The target was a DUF3368 domain-containing protein.

Target sequence: MRATSNSSVLIALSSIGQLSILTQRFSDGILIPQAVWHEVVETGAGRAGTTEIATGLNIWLTVQEVANKTLILSLQQDLDDGEAEAIALFCEQPSEALLLDEKKARQVARRIALPVLGTVGLLIWAKQQRVILNLQEQLDALQTGGKFRLSRQVYDEALRRVGELK

Starting binder: SDKESVIAIITAIKFLKFLSEQGISESIQVEMVEKYNKLSKEMFKYKTKEEREKYILEEKKEVENNGKNSPEKLTAADAIIELLLALIKQ

The two are predicted to dock like this:
């Protein structure tokens, strides 16, 4: 399986030490557009996980240029560059999942029938596969270390799906 | 609103598909998508359907005039106006 990713999913998983979930689920690797690579390497200097993600280049992480600049322009109306390029890249080179966390970007991708998956969904999968032992600990770590915000509804539903909700 | 932003983007993607199907050159596609993006953002600053419709109808003359010497631009301009008026009615 292969996925296409925005920067937020990569950074979030790296911030909690769970970046290896991606290589376990997507053994054919992760595609990222140029804007995502620049965000991780150039603007992410000093952020947790930047080095770990960068060392994945040409091992499990492949940078691809997006050819359809007009589609990027349409998406950039209200999406950031990484989100717009990730969606456009998926349209050019379909994979099994498009990794996005931002609400508006996820809504756009779903409206054009792209298979969206977020950081929480990856952690649920990892718990179900027994790759991680405790989902609640990972969700709490996301919010503490990674500036990742979860609504109470998303938090409780995730725990319910894996049988950790009291 | 986030709902208006999402709908505007989806409509922009449909517009791009239409331009490609018409065989319109990439340079004109870029220009006309940029014009669509500008008009949709300005239109949604108004609160009522009546204000939005008035804005689009006022802009129609300029958009058509800019395309008058290019059949491809005129085709795209007419599509922009039609799509934005349809968005207002939703």

All structures and outcomes were computed, not measured in experiments.

The first trial made the swap I13→L in binder helix 1, where isoleucine had rested against target L71. For this variant, binding probably improved greatly, and it became the parent sequence. Leucine reached target L75 and I112 instead, suggesting that its shape suited this hydrophobic patch well enough to outweigh a lost salt bridge between binder D2 and target K104.

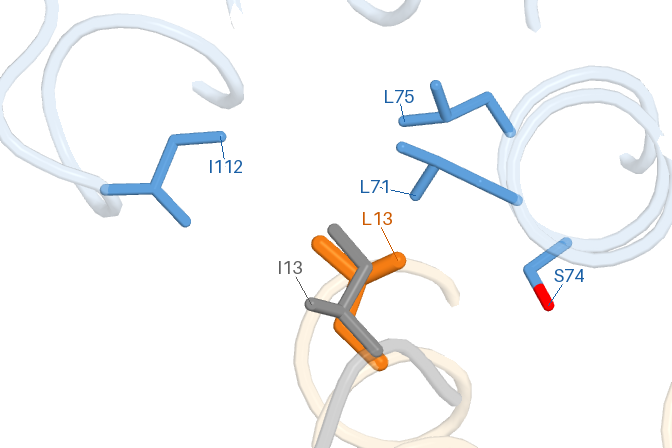
I13→L, with the old side chain gray, the new one orange, and target L71, S74, L75 and I112 blue. Each close-up shows one of several predicted models, with close polar atoms joined by dashes; only those that persist from model to model count as bonds in the text.

K35→Y/S70→D changed a helix 2 residue and a loop residue, neither in steady contact with the target. The predicted strength of binding shrank sharply. No reliable bound arrangement emerged, and the contacts did not explain why.

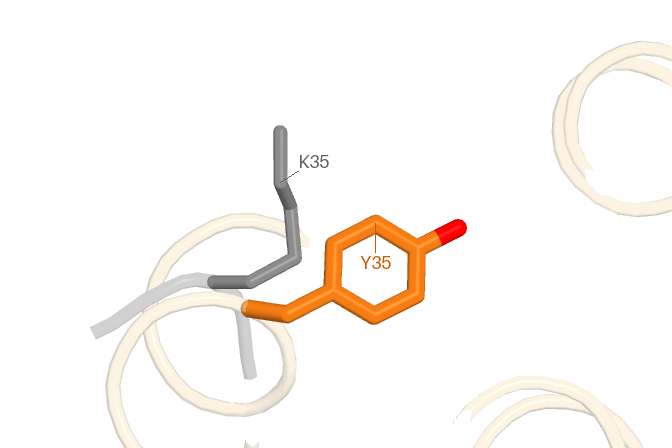
K35→Y, with no target residue near enough to draw.

In I10→L/E34→Y, the old isoleucine had touched target V108 and R111, and the glutamate target L73. The variant was predicted to associate less readily than the parent sequence. Tyrosine kept the L73 contact, while leucine held R111 but lost V108, a possible source of the cost.

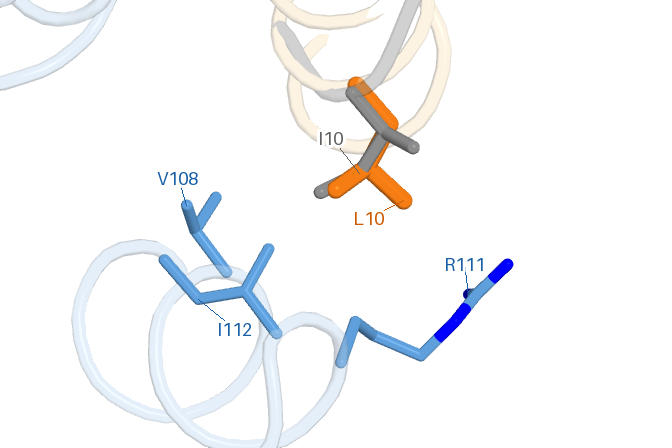
I10→L beside target V108, R111 and I112.

I9→N/L16→K/S40→H replaced an isoleucine nestled among target L75, Q77, D78, L79 and V108, a leucine against target T70 and L71, and a serine grazing target Q77. Here the model indicated far worse binding. It could not place the binder with confidence, plausibly because two hydrophobic anchors had turned polar.

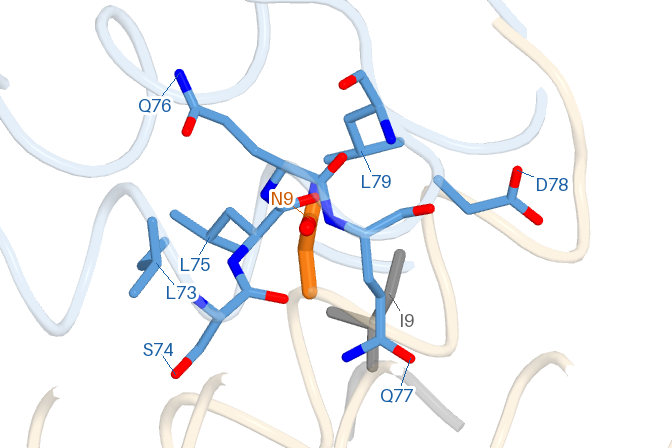
I9→N laid onto the parent sequence's pose, near target L75, Q77, D78 and L79.

A8→Y altered a helix 1 alanine that only brushed target Q77. Binding probably deteriorated severely. No dependable complex was found, so the aromatic ring may have been too bulky for the space.

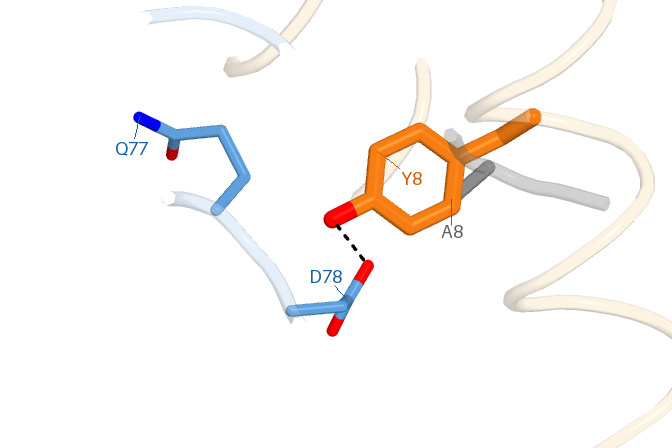
A8→Y beside target Q77 and D78.

Before L13→I/E26→I/E34→D, binder L13 lay against target L75 and I112, binder E26 skimmed target T70, and binder E34 met target L73. Computed binding strength fell steeply. The binder's placement became uncertain; undoing the leucine swap likely contributed, though the helix 2 changes may also have mattered.

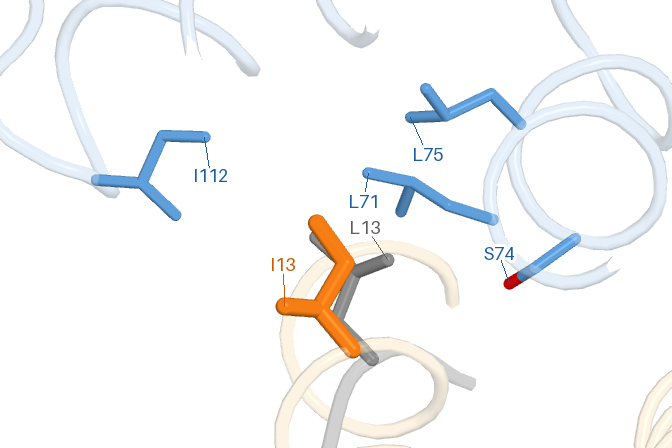
L13→I among target L71, S74, L75 and I112.

S5→Y/N37→H changed two hydrogen-bonding residues: the serine had bonded to target D78, and the asparagine to target Q77 and the backbone of target L73. This variant was expected to associate much less readily than the parent sequence. It had no convincing docked position, perhaps because larger rings could not reproduce those short polar links.

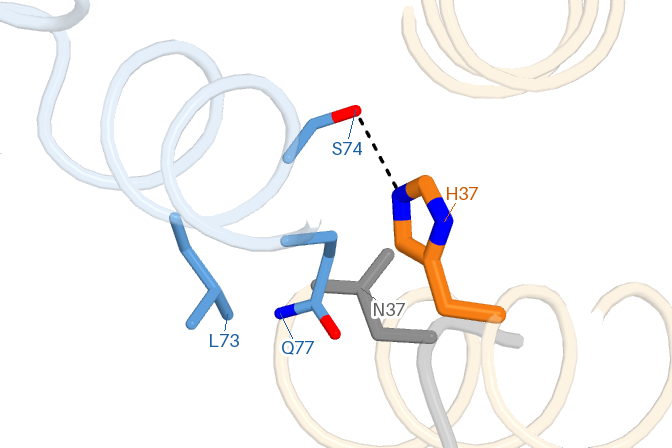
N37→H near target L73, S74 and Q77.

A8→S/A12→G replaced two helix 1 alanines, both lightly touching target Q77 and the second also target S74. The prediction was much better binding, and both swaps entered the parent sequence. Serine formed a hydrogen bond to Q77, while glycine only grazed S74. The new bond offered a likely reason, although removing a methyl group at position 12 may also have eased the fit.

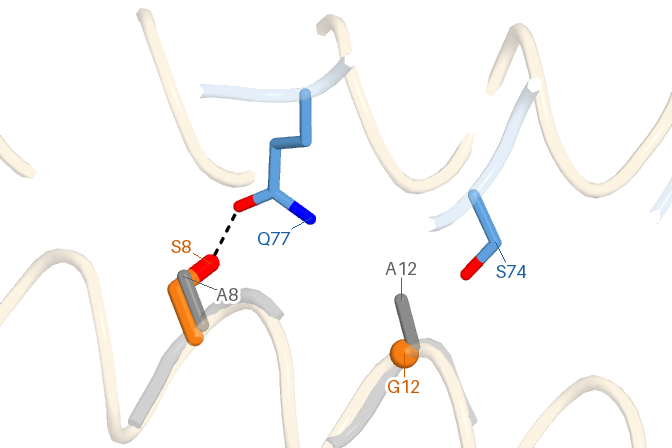
A8→S/A12→G beside target S74 and Q77.

In I7→D/E34→R/I80→M, binder I7 had brushed target R111, binder E34 had leaned on target L73, and I80, in binder helix 4, had no steady target contact. Binding probably improved, and all three swaps were carried forward. Aspartate made a salt bridge with R111, arginine kept the L73 contact, and methionine stayed off the interface, while binder I9 lost target L75. The charge pairing plausibly helped, but it was not tested alone.

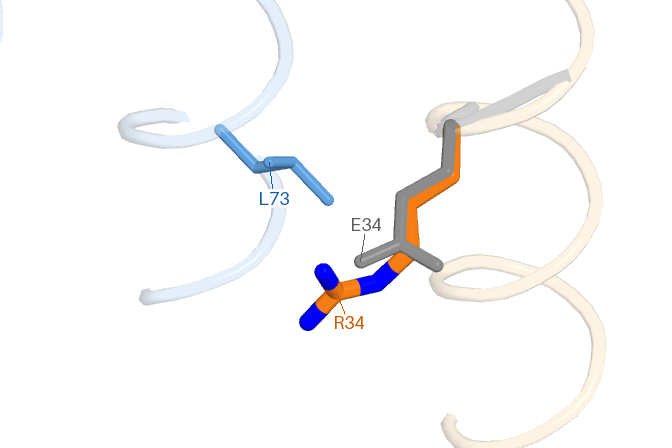
E34→R beside target L73.

D7→T/I9→T/L16→I changed that aspartate, the isoleucine against target Q77, D78, L79 and V108, and the leucine against target T70 and L71. Modelled binding strength shrank greatly. Binder T7 merely grazed target R111, binder T9 touched only target L75 and V108, and binder I16 added target S74. Losing the R111 bridge and the packing on the target loop probably outweighed a restored bridge from binder D2 to target K104.

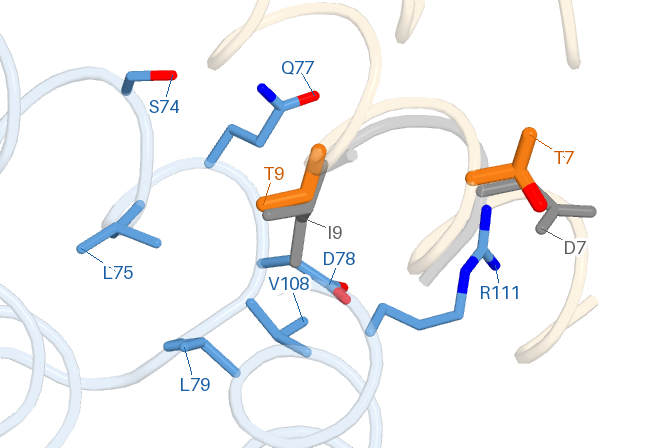
I9→T and D7→T near target L75, Q77, D78, L79, V108 and R111.

V30→I/V33→I/E82→M enlarged two helix 2 valines, the first touching target T70 and the second target T70, L73 and S74, and replaced a glutamate off the interface. The variant was predicted to associate about as readily as the parent sequence, which was retained. Binder I30 shifted to target L73, binder I33 kept the same partners, and binder L13 lost target I112. The extra bulk apparently offered no net benefit.

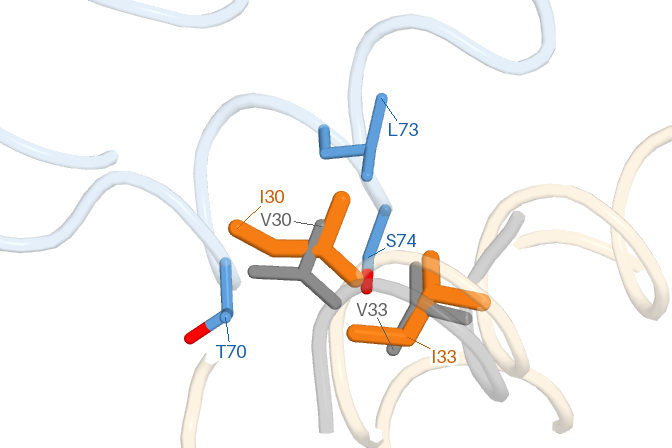
V30→I/V33→I beside target T70, L73 and S74.

I10→T/Q29→M/V33→A replaced the isoleucine on target V108 and R111, a glutamine skimming target T70, and the valine on target T70, L73 and S74. In the model, this variant bound far worse. Threonine and methionine kept their predecessors' contacts, but alanine scarcely reached T70 and L73. Reduced hydrophobic surface at binder positions 10 and 33 was a plausible cause.

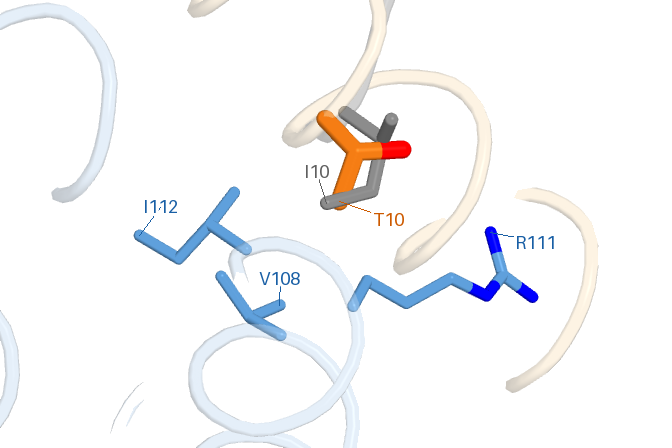
I10→T beside target V108, R111 and I112.

S8→H/L13→Q changed the serine bonded to target Q77 and the leucine against target L75 and I112. Binding probably deteriorated a great deal. Histidine lost the hydrogen bond, while glutamine kept L75, lost I112 and bonded to target S74. That new polar link apparently could not make up for the losses.

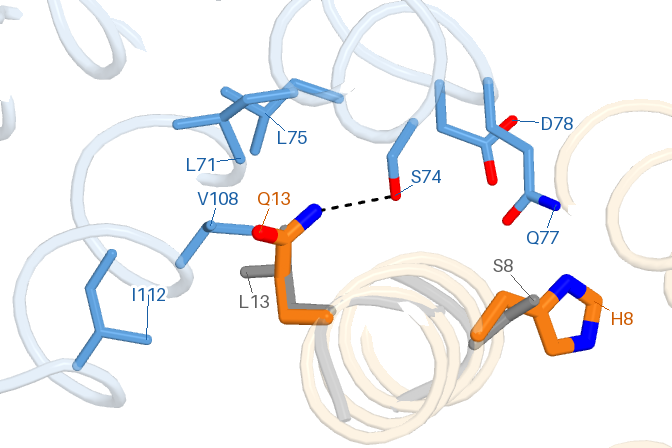
S8→H/L13→Q near target S74, L75, Q77, D78 and I112.

V33→A alone trimmed the valine lying across target T70, L73 and S74. Predicted binding strength shrank. Alanine again made only glancing contact, and binder L16 traded target L71 for S74, suggesting that valine supported the local fit. The milder loss than with I10→T/Q29→M/V33→A implied that the other swaps there had added harm.

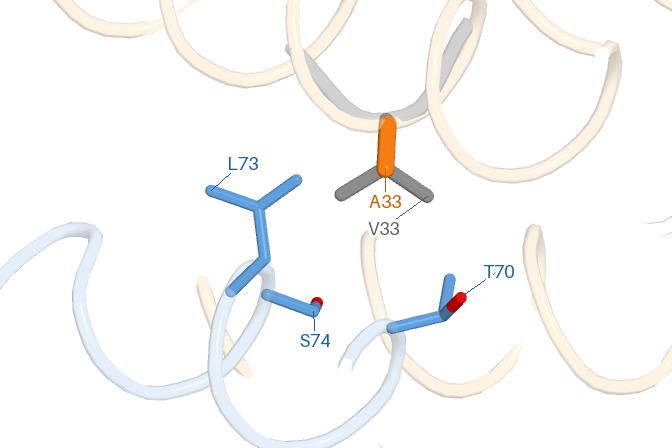
V33→A beside target T70, L73 and S74.

R34→Y replaced the helix 2 arginine resting on target L73. The variant was expected to associate about as readily as the parent sequence and was not kept. Tyrosine touched the same residue, so this contact seemed not to require a positive charge.

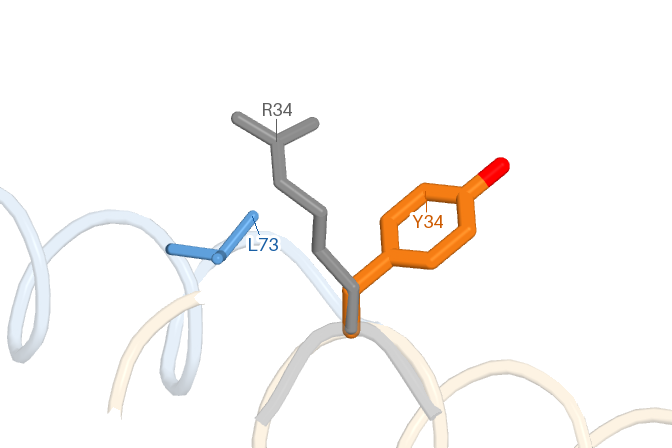
R34→Y beside target L73.

V6→E/D7→I/V33→L changed the valine against target K104, Q107 and V108, the aspartate paired with target R111, and the valine on target T70, L73 and S74. The computed result was far worse binding. No trustworthy complex emerged; placing a charge beside V108 while removing a salt bridge may have been responsible, though the swaps were not separated.

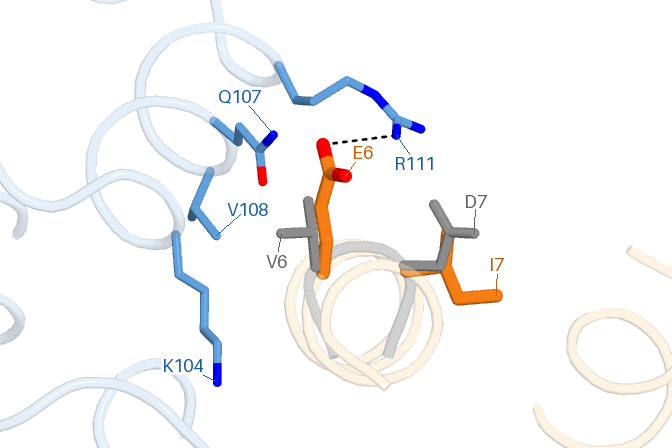
V6→E and D7→I near target K104, Q107, V108 and R111.

The best design overall carried I7→D/A8→S/A12→G/I13→L/E34→R/I80→M and was predicted to bind far better than the start.

Final binder: SDKESVDSIITGLKFLKFLSEQGISESIQVEMVRKYNKLSKEMFKYKTKEEREKYILEEKKEVENNGKNSPEKLTAADAMIELLLALIKQ

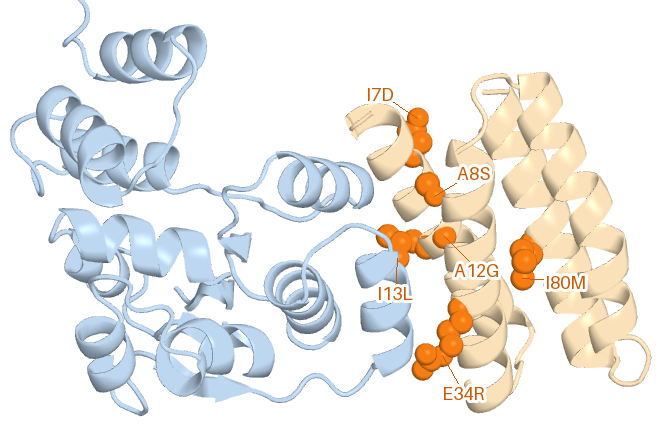
The final complex, with the target pale blue, the binder pale orange, and side chains that differ from the start as orange spheres.

The predictions favored a hydrophobic stripe along binder helix 1, made of V6, I9, I10, L13 and L16, covering target L71, L75, L79, V108 and I112. Leucine over isoleucine at binder position 13 was the one gain shown by a single swap. Around this stripe, the favored design placed compact polar residues: binder S5 at target D78, binder S8, N37 and S40 at target Q77, and binder D7 opposite target R111. Support for binder S8, G12 and D7 came only from combined swaps.

On binder helix 2, the predictions favored valine or isoleucine at position 33 and tolerated either arginine or tyrosine at 34. They argued against alanine at 33 and tyrosine at 8. Less directly, they also discouraged polar or charged residues within the stripe and large rings in place of the small hydrogen-bonding side chains.